User: The target is a DUF2383 domain-containing protein from Sporocytophaga.

Target sequence: MKETFELVSGVNSLIRTLNDRFSFFKELIGMTENNAFQNISSTNCSQSKVLQKELLKYSDETAEEAGTSFSSDSKRFWIKLKDNITGTSLNTIFQEAIKVEKNTLKAYQEILGLNLPSDLKNLISGQYFLIEKNYKELTLLEQEYSDA

Starting minibinder: MDEELIEKIKKMNAKELMKEIEKLLNDPSYSDEQKYWLKFLKTILEDGFPDAELDIFMLKNALKNSKDLAPIVVALMARVIEMQEEALKKEKQ

Predicted structure:
């Protein structure tokens, strides 16, 4: 009933969020020479592609369009960063990457608060766990960079 | 002993590769990390390599930095990289 519309709307929101995550880390791969940060960016980029594909089975045409569109907010960030690239530090990039991951995890937490069918709940919970693991690795890497 | 299968993988087409990937995804002995790379390979094979240069970079990075990938998973990743490189060559002609 109402459940179907809210479920599809929630899945569409995750797909859009994952598209922004994909696009952010894809841009970052092209901008960083730090090997450890490049590895995390590559992993998050590939992970977002897989996670989005898994969610498309539960979505509609609107989500597929959102999954191919790059958010204007994400593009605006990269334009602003490139305009200030002289003096831009890896620390600034770390902080924005951490923010992207926090926003992604928050979106997952909100969907997991809904009454989901068991198979979808298990899928989204598994995705959340994987993102959270990578988020923790990112925060540890940021701490190591800051302490140096 | 998967050595014969690994040699066969080097010659498989996309349909054959997807069949092997599905078998591994249904095998509980493979780790979550291995299954995510298998899902990644399935995704790009199904999509026909829309982002070949990016996908090759990500696969090579995974091979460089991952320590616990089973030889058959490594063979599948290497084969898909090779197929993407061949596709890129044809585009540049």
């Amino acid at each position: 009933m109402k459940e179907t519309f809210e479920l599809v709307s929630g899945v569409n929101s995750l797909i859009r969020t994952l598209n922004d995550r994909f696009s952010f880390f894809k841009e970052l791969i092209g901008m960083t020479e730090n090997n450890a940060f490049q590895n995390i960016s590559s992993t998050n980029c590939s992970q977002s592609k897989v996670l989005q594909k898994e969610l498309l089975k539960y979505s509609d045409e609107t989500a597929e369009e959102a999954g191919t569109s790059f958010s204007s907010d994400s593009k605006r960030f990269w334009i602003k960063l490139k305009d200030n690239i002289t003096g831009t530090s890896l620390n600034t990039i770390f902080q924005e990457a951490i923010k992207v991951e926090k926003n992604t995890l928050k979106a997952y937490q909100e969907i997991l608060g809904l009454n989901l069918p068991s198979d979808l709940k298990n899928l989204i919970s598994g995705q959340y766990f994987l993102i959270e693991k990578n988020y923790k690795e990112l925060t540890l890497l940021e701490q190591e960079y800051s302490d140096a | 002993m998967d050595e014969e299968l690994i040699e066969k993988i080097k010659k498989m087409n996309a349909k054959e590769l997807m069949k092997e990937i599905e078998k591994l995804l249904n095998d509980p002995s493979y780790s979550d990390e291995q299954k995510y790379w298998l899902k990644f390979l399935k995704t790009i094979l199904e999509d026909g390599f829309p982002d070949a240069e990016l996908d090759i970079f990500m696969l090579k990075n995974a091979l460089k930095n991952s320590k616990d990938l089973a030889p058959i998973v490594v063979a599948l990743m290497a084969r898909v990289i090779e197929m993407q490189e061949e596709a890129l060559k044809k585009e540049k002609q």

All structures here are computed, and every verdict on binding is a prediction rather than a measurement.

The first round is Leu54Thr/Phe57Trp, in the binder's fourth helix. Leu54 rests against target Phe22 and Lys26, and Phe57 against target Ile29 and Gln38. What happens?

Advisor: The variant scores below the starting design, which remains the parent, and has no reliable placement on the target. Lost hydrophobic surface at 54 or extra bulk at 57 could be responsible.

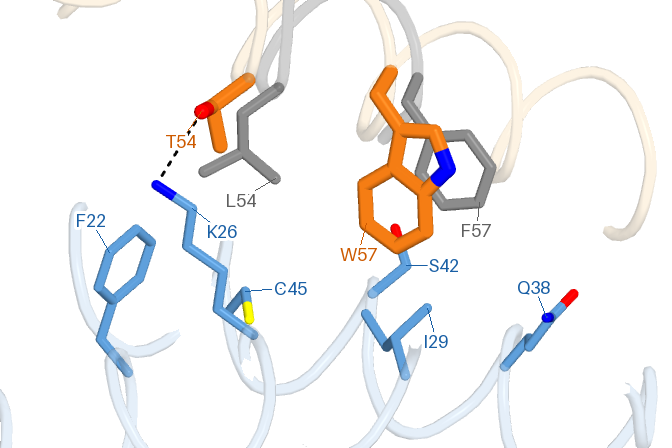
Leu54Thr/Phe57Trp near target Phe22, Lys26, Ile29 and Gln38, with old side chains gray, new ones orange and target residues blue. These views use one predicted model apiece and draw its polar contacts as dashes; a bond that most other predictions lack is treated as absent in the text.

User: What about Asp47Arg, in the third helix? The aspartate forms a salt bridge with target Lys53.

Advisor: It scores far below the parent, with no dependable docking. Reversing the charge probably turns attraction to that lysine into repulsion.

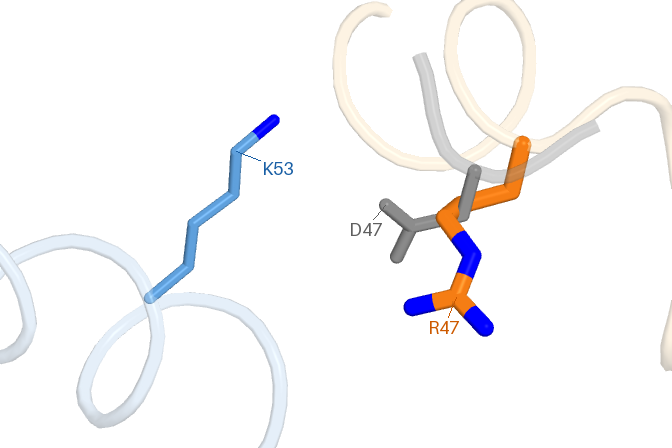
Asp47Arg beside target Lys53.

User: Next is Phe40Tyr/Glu91Gln. Phe40 lies against target Ser46 and Val50, while Glu91, in the fifth helix, makes no lasting contact.

Advisor: This pair scores below the parent, and its position is uncertain. Burying a hydroxyl at 40 may be costly, but the two substitutions cannot be separated.

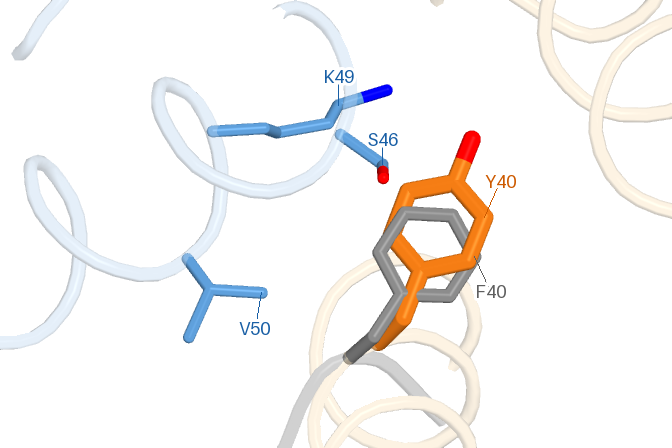
Phe40Tyr with target Ser46, Lys49 and Val50.

User: And Ser66Lys/Lys92Arg? Neither loop residue Ser66 nor Lys92, near the binder's end, touches the target consistently.

Advisor: The variant scores above the parent and replaces it. Lys66 grazes target Asn39 and Thr43, Arg92 has no stable partner, and binder Phe57 loses target Gln38. These contacts do little to explain the gain.

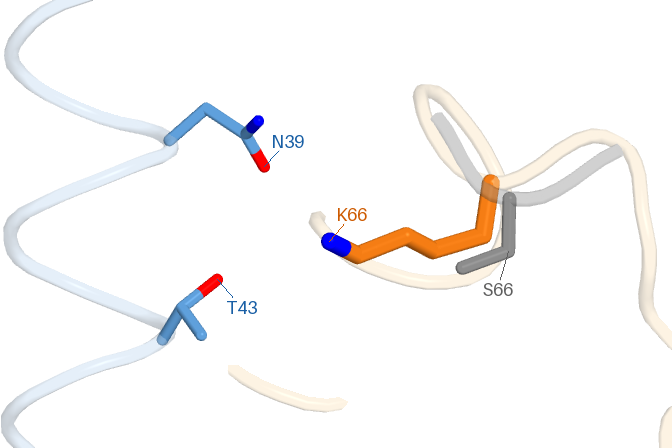
Ser66Lys near target Asn39 and Thr43.

User: How does Asp55His fare? Asp55, in the fourth helix, pairs with target Lys49.

Advisor: It falls far below the parent, without a convincing pose. Histidine is mostly neutral, so losing the salt bridge is the likely cause.

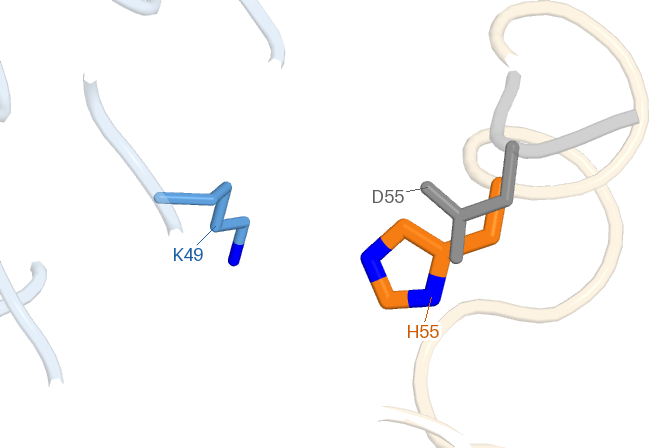
Asp55His beside target Lys49.

User: What does Leu54Gln do, at the leucine lying on target Phe22 and Lys26?

Advisor: It scores far below the parent, and no reliable complex emerges. An aromatic ring and a lysine's carbon chain probably favor a nonpolar neighbor, which also fits the earlier threonine variant.

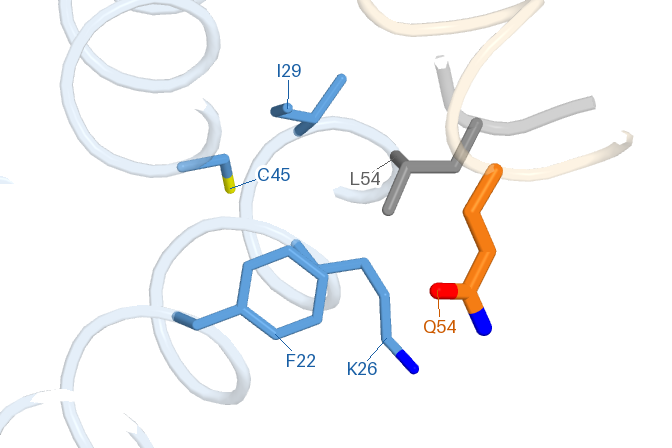
Leu54Gln with target Phe22, Lys26, Ile29 and Cys45.

User: Now Asp51Ser/Met58Ala/Asn61Leu. Loop residue Asp51 pairs with target Lys49. In the fourth helix, Met58 contacts target Cys45 and Ser46, and Asn61 target Ser42.

Advisor: Together they score far below the parent, with uncertain docking. Removing a charge and a large side chain could both hurt, but no single substitution can be blamed.

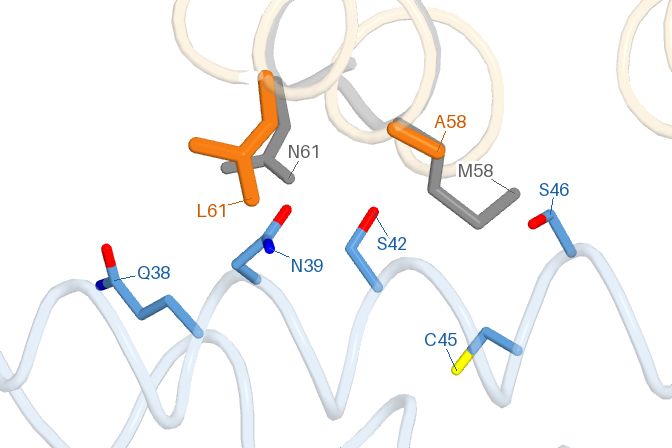
Met58Ala/Asn61Leu with target Asn39, Ser42, Cys45 and Ser46.

User: What about Asn61Thr, at that same contact with target Ser42?

Advisor: It scores level with the parent, which stays. Threonine also leans on target Ser42, so one small polar residue seems to stand in for another.

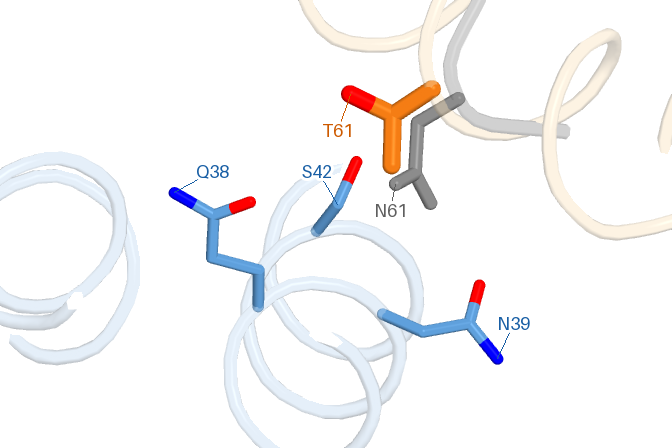
Asn61Thr near target Gln38, Asn39 and Ser42.

User: And Asp47Trp, at the aspartate paired with target Lys53?

Advisor: The result is far below the parent, with no trustworthy pose. Tryptophan removes the negative charge and adds a large ring, and either may suit this lysine-rich patch poorly.

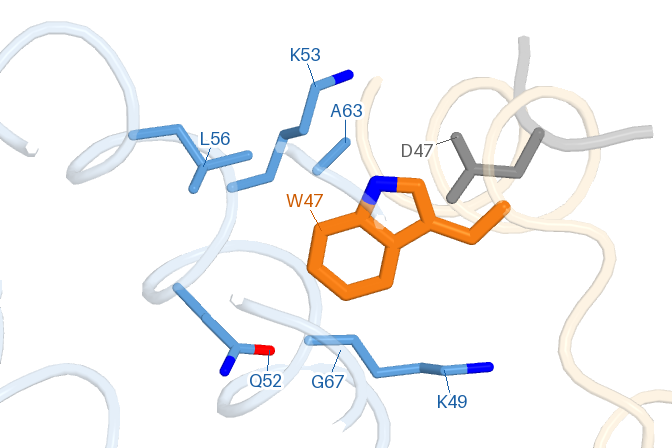
Asp47Trp near target Lys49, Gln52, Lys53 and Leu56.

User: How about Asp47Glu, at the same salt bridge?

Advisor: It scores about the same as the parent, so Asp47 stays. Glutamate pairs with target Lys49 instead of Lys53. Alongside the arginine and tryptophan results, this suggests that negative charge matters more than the exact partner.

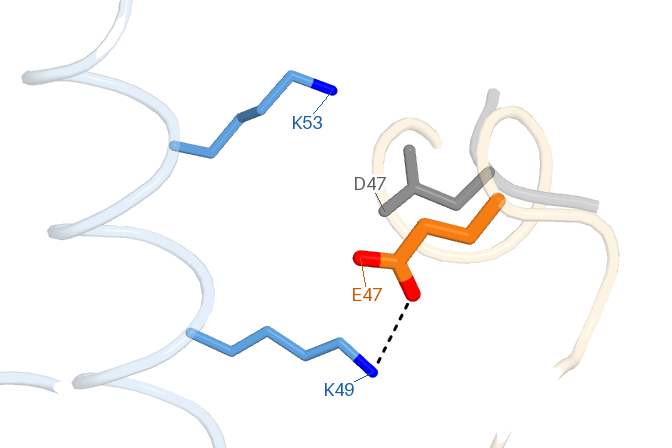
Asp47Glu with target Lys49 and Lys53.

User: Next is Met58Ile. The methionine sits against target Cys45 and Ser46.

Advisor: This scores above the parent and is carried forward. Isoleucine keeps the contact with target Ser46 but not Cys45. A stiffer, branched side chain may fit here with less loss of flexibility.

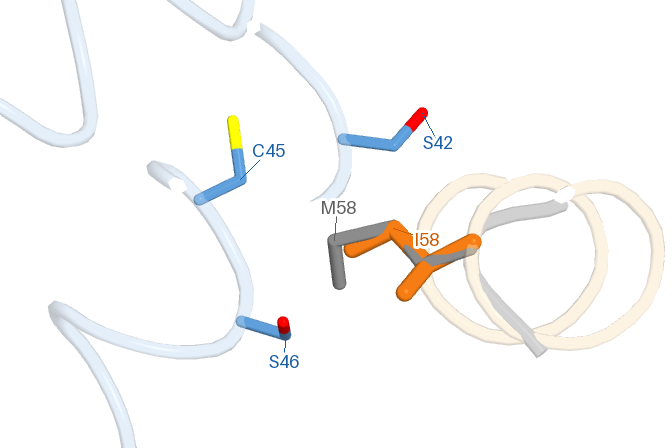
Met58Ile with target Ser42, Cys45 and Ser46.

User: Then what does Ile58Val do, with the isoleucine resting on target Ser46?

Advisor: Valine scores below the parent. It touches target Ser42 instead, binder Asn61 gains a hydrogen bond to that serine, and binder Thr43 loses target Lys53. Being one carbon smaller, valine may underfill the space.

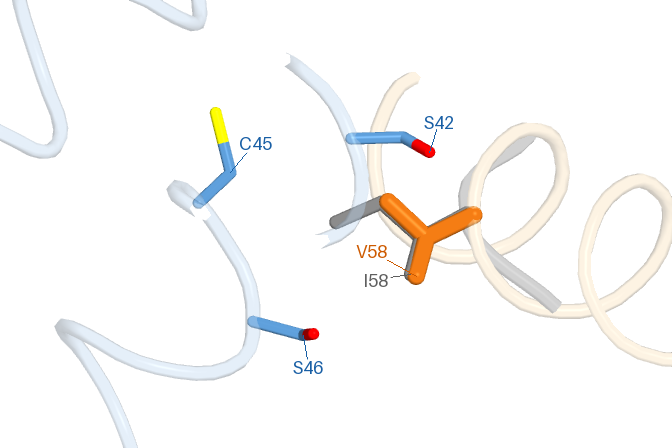
Ile58Val with target Ser42, Cys45 and Ser46.

User: What about Asn61Leu alone? In this parent, Asn61 hydrogen-bonds to target Asn39.

Advisor: It scores far above the parent and takes its place. Leucine packs against target Asn39, and its nonpolar surface and helix preference may outweigh the lost bond. The earlier triple containing it probably suffered from its other substitutions, though the parent also differed.

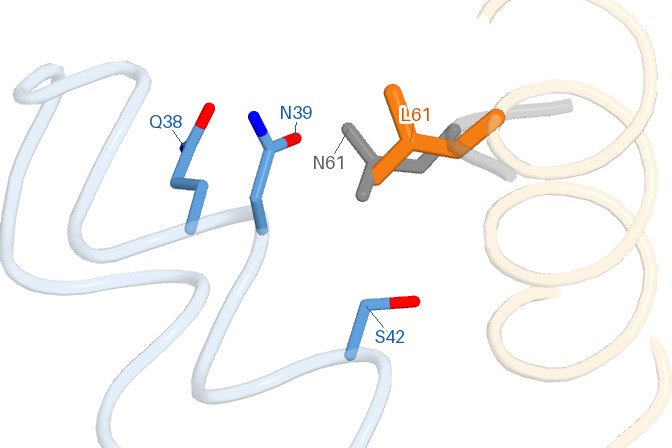
Asn61Leu near target Gln38, Asn39 and Ser42.

User: Now Met1Ser/Thr43Ile/Leu61Asn. Met1 has no regular contact, binder Thr43 in the third helix touches target Lys53, and Leu61 touches target Asn39.

Advisor: The combination scores below the parent. Ile43 reaches target Val50 as well as Lys53, and Asn61 hydrogen-bonds to target Asn39 and Ser42. However, binder Asp47 and Asp51 lose their salt bridges to target Lys53 and Lys49. Those losses, or giving up the leucine, may explain the drop.

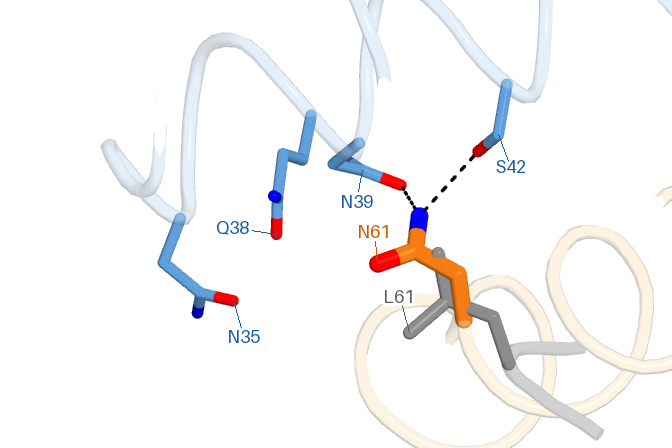
Leu61Asn with target Asn35, Gln38, Asn39 and Ser42.

User: And Phe40Thr/Asp47Ala/Asp55Pro? Phe40 covers target Ser46, Lys49 and Val50, and the aspartates pair with target Lys53 and Lys49, respectively.

Advisor: These land far below the parent, with no credible placement. The variant loses an aromatic ring and two charges and puts proline in a helix, any of which could be damaging.

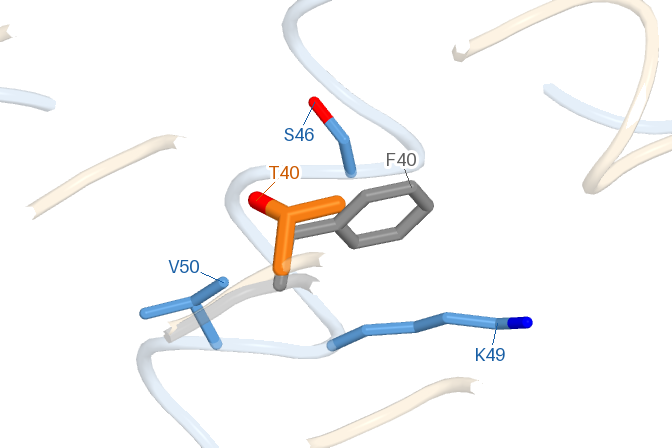
Phe40Thr, laid onto the parent's pose, with target Ser46, Lys49 and Val50.

User: What does Thr43Gln do, where the binder's threonine meets target Lys53?

Advisor: It scores far below the parent. Glutamine hydrogen-bonds to the backbone of target Lys49 and packs against both that residue and Lys53. Elsewhere, binder Asp51 loses target Phe22 and binder Leu54 loses target Cys45, while other contacts form. The longer polar side chain may shift the binder, but the contacts leave so large a drop unexplained.

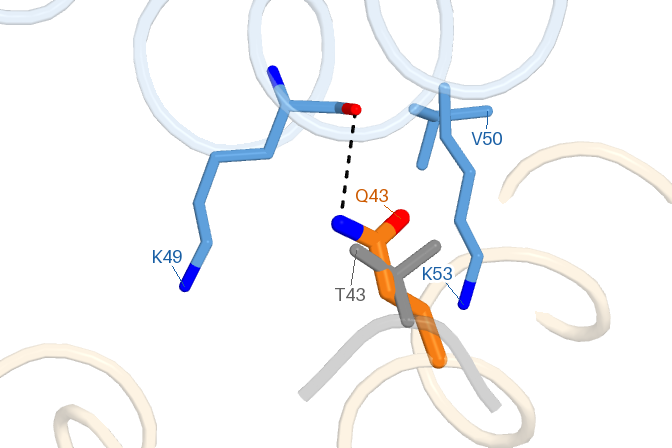
Thr43Gln with target Lys49, Val50 and Lys53.

User: Next is Tyr36Leu/Thr43Ile/Leu61Asn. Tyr36, in the third helix, hydrogen-bonds to target Ser46 and the Gln47 backbone, and packs against both and Val50. Binder Thr43 touches target Lys53, and Leu61 target Asn39.

Advisor: This set scores above the parent and succeeds it. Leu36 lies on target Gln47 and Val50, Ile43 on target Val50 and Lys53, and Asn61 on target Asn39 and Ser42. Binder Trp37 gains target Ser46, and binder Lys66 hydrogen-bonds to target Thr43, though binder Asp51 again loses target Lys49.

The same substitutions at 43 and 61 scored below this parent when joined by Met1Ser. That points to Tyr36Leu, perhaps through a snugger fit around target Val50, provided Met1Ser was harmless.

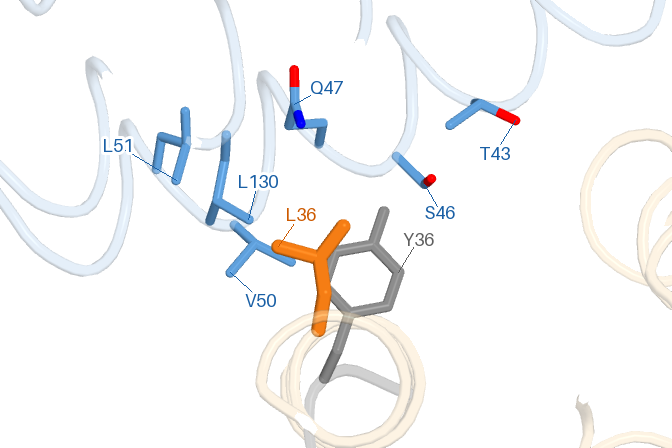
Tyr36Leu near target Ser46, Gln47, Val50 and Leu51.

User: How does Lys39Val/Asn61Glu do? Binder Lys39, in the third helix, touches target Val50 and forms a salt bridge with target Glu54. Asn61 contacts target Asn39 and Ser42.

Advisor: The pair scores far below the parent. Val39 still touches target Val50 but cannot form the salt bridge. Glu61 lies on target Ser42 and makes a backbone hydrogen bond with target Asn39, while binder Lys66 loses its bond to target Thr43. Either the missing salt bridge or a charge on a neutral patch could be responsible.

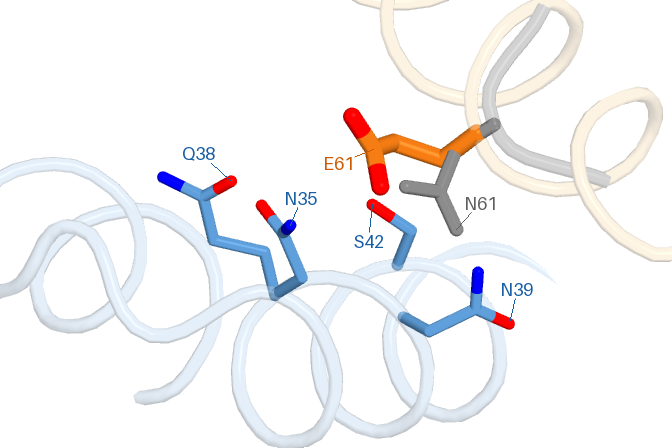
Asn61Glu with target Asn35, Gln38, Asn39 and Ser42.

User: Which design is best overall, and what does this target want?

Advisor: The best comes from the Tyr36Leu/Thr43Ile/Leu61Asn round. It scores far above the start, has a confidently predicted interface, and carries Tyr36Leu/Thr43Ile/Met58Ile/Ser66Lys/Lys92Arg, with Asn61 restored.

Final sequence: MDEELIEKIKKMNAKELMKEIEKLLNDPSYSDEQKLWLKFLKIILEDGFPDAELDIFILKNALKNKKDLAPIVVALMARVIEMQEEALKKERQ

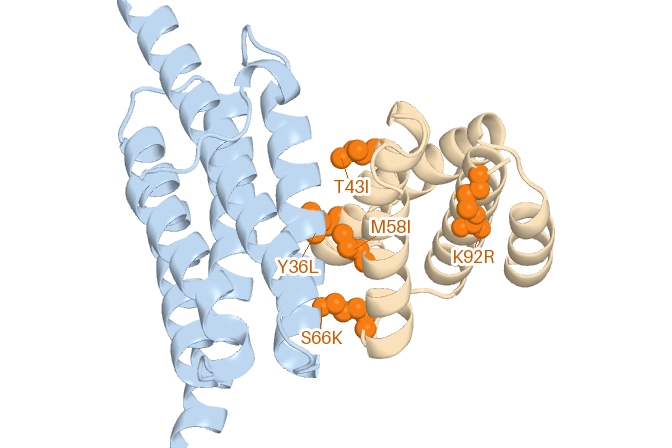
The final complex, with the target pale blue, the binder pale orange and side chains that differ from the start as orange spheres.

The predictions favor nonpolar packing from the binder's third and fourth helices. Binder Leu36, Phe40 and Ile43 surround target Val50, with Trp37 on target Ser46. Binder Leu54 covers target Phe22 and Lys26, Phe57 meets target Ile29, and isoleucine is preferred to methionine or valine at 58. At binder position 61, leucine scores well above asparagine as a lone substitution, although the best design has asparagine.

They also favor complementary charges: binder Asp55 against target Lys49, and an acid at binder position 47, even though its salt bridge is absent from the final model. That model also pairs binder Asp51, Lys39 and Glu33 with target Lys26, Glu54 and Lys133, respectively, though none was changed alone.

The substitutions to avoid, on these predictions, are polar residues at binder position 54, glutamine at 43, and loss of the acid at 47 or 55. Replacing binder Phe40 or Lys39 also looks risky, on evidence from combinations only.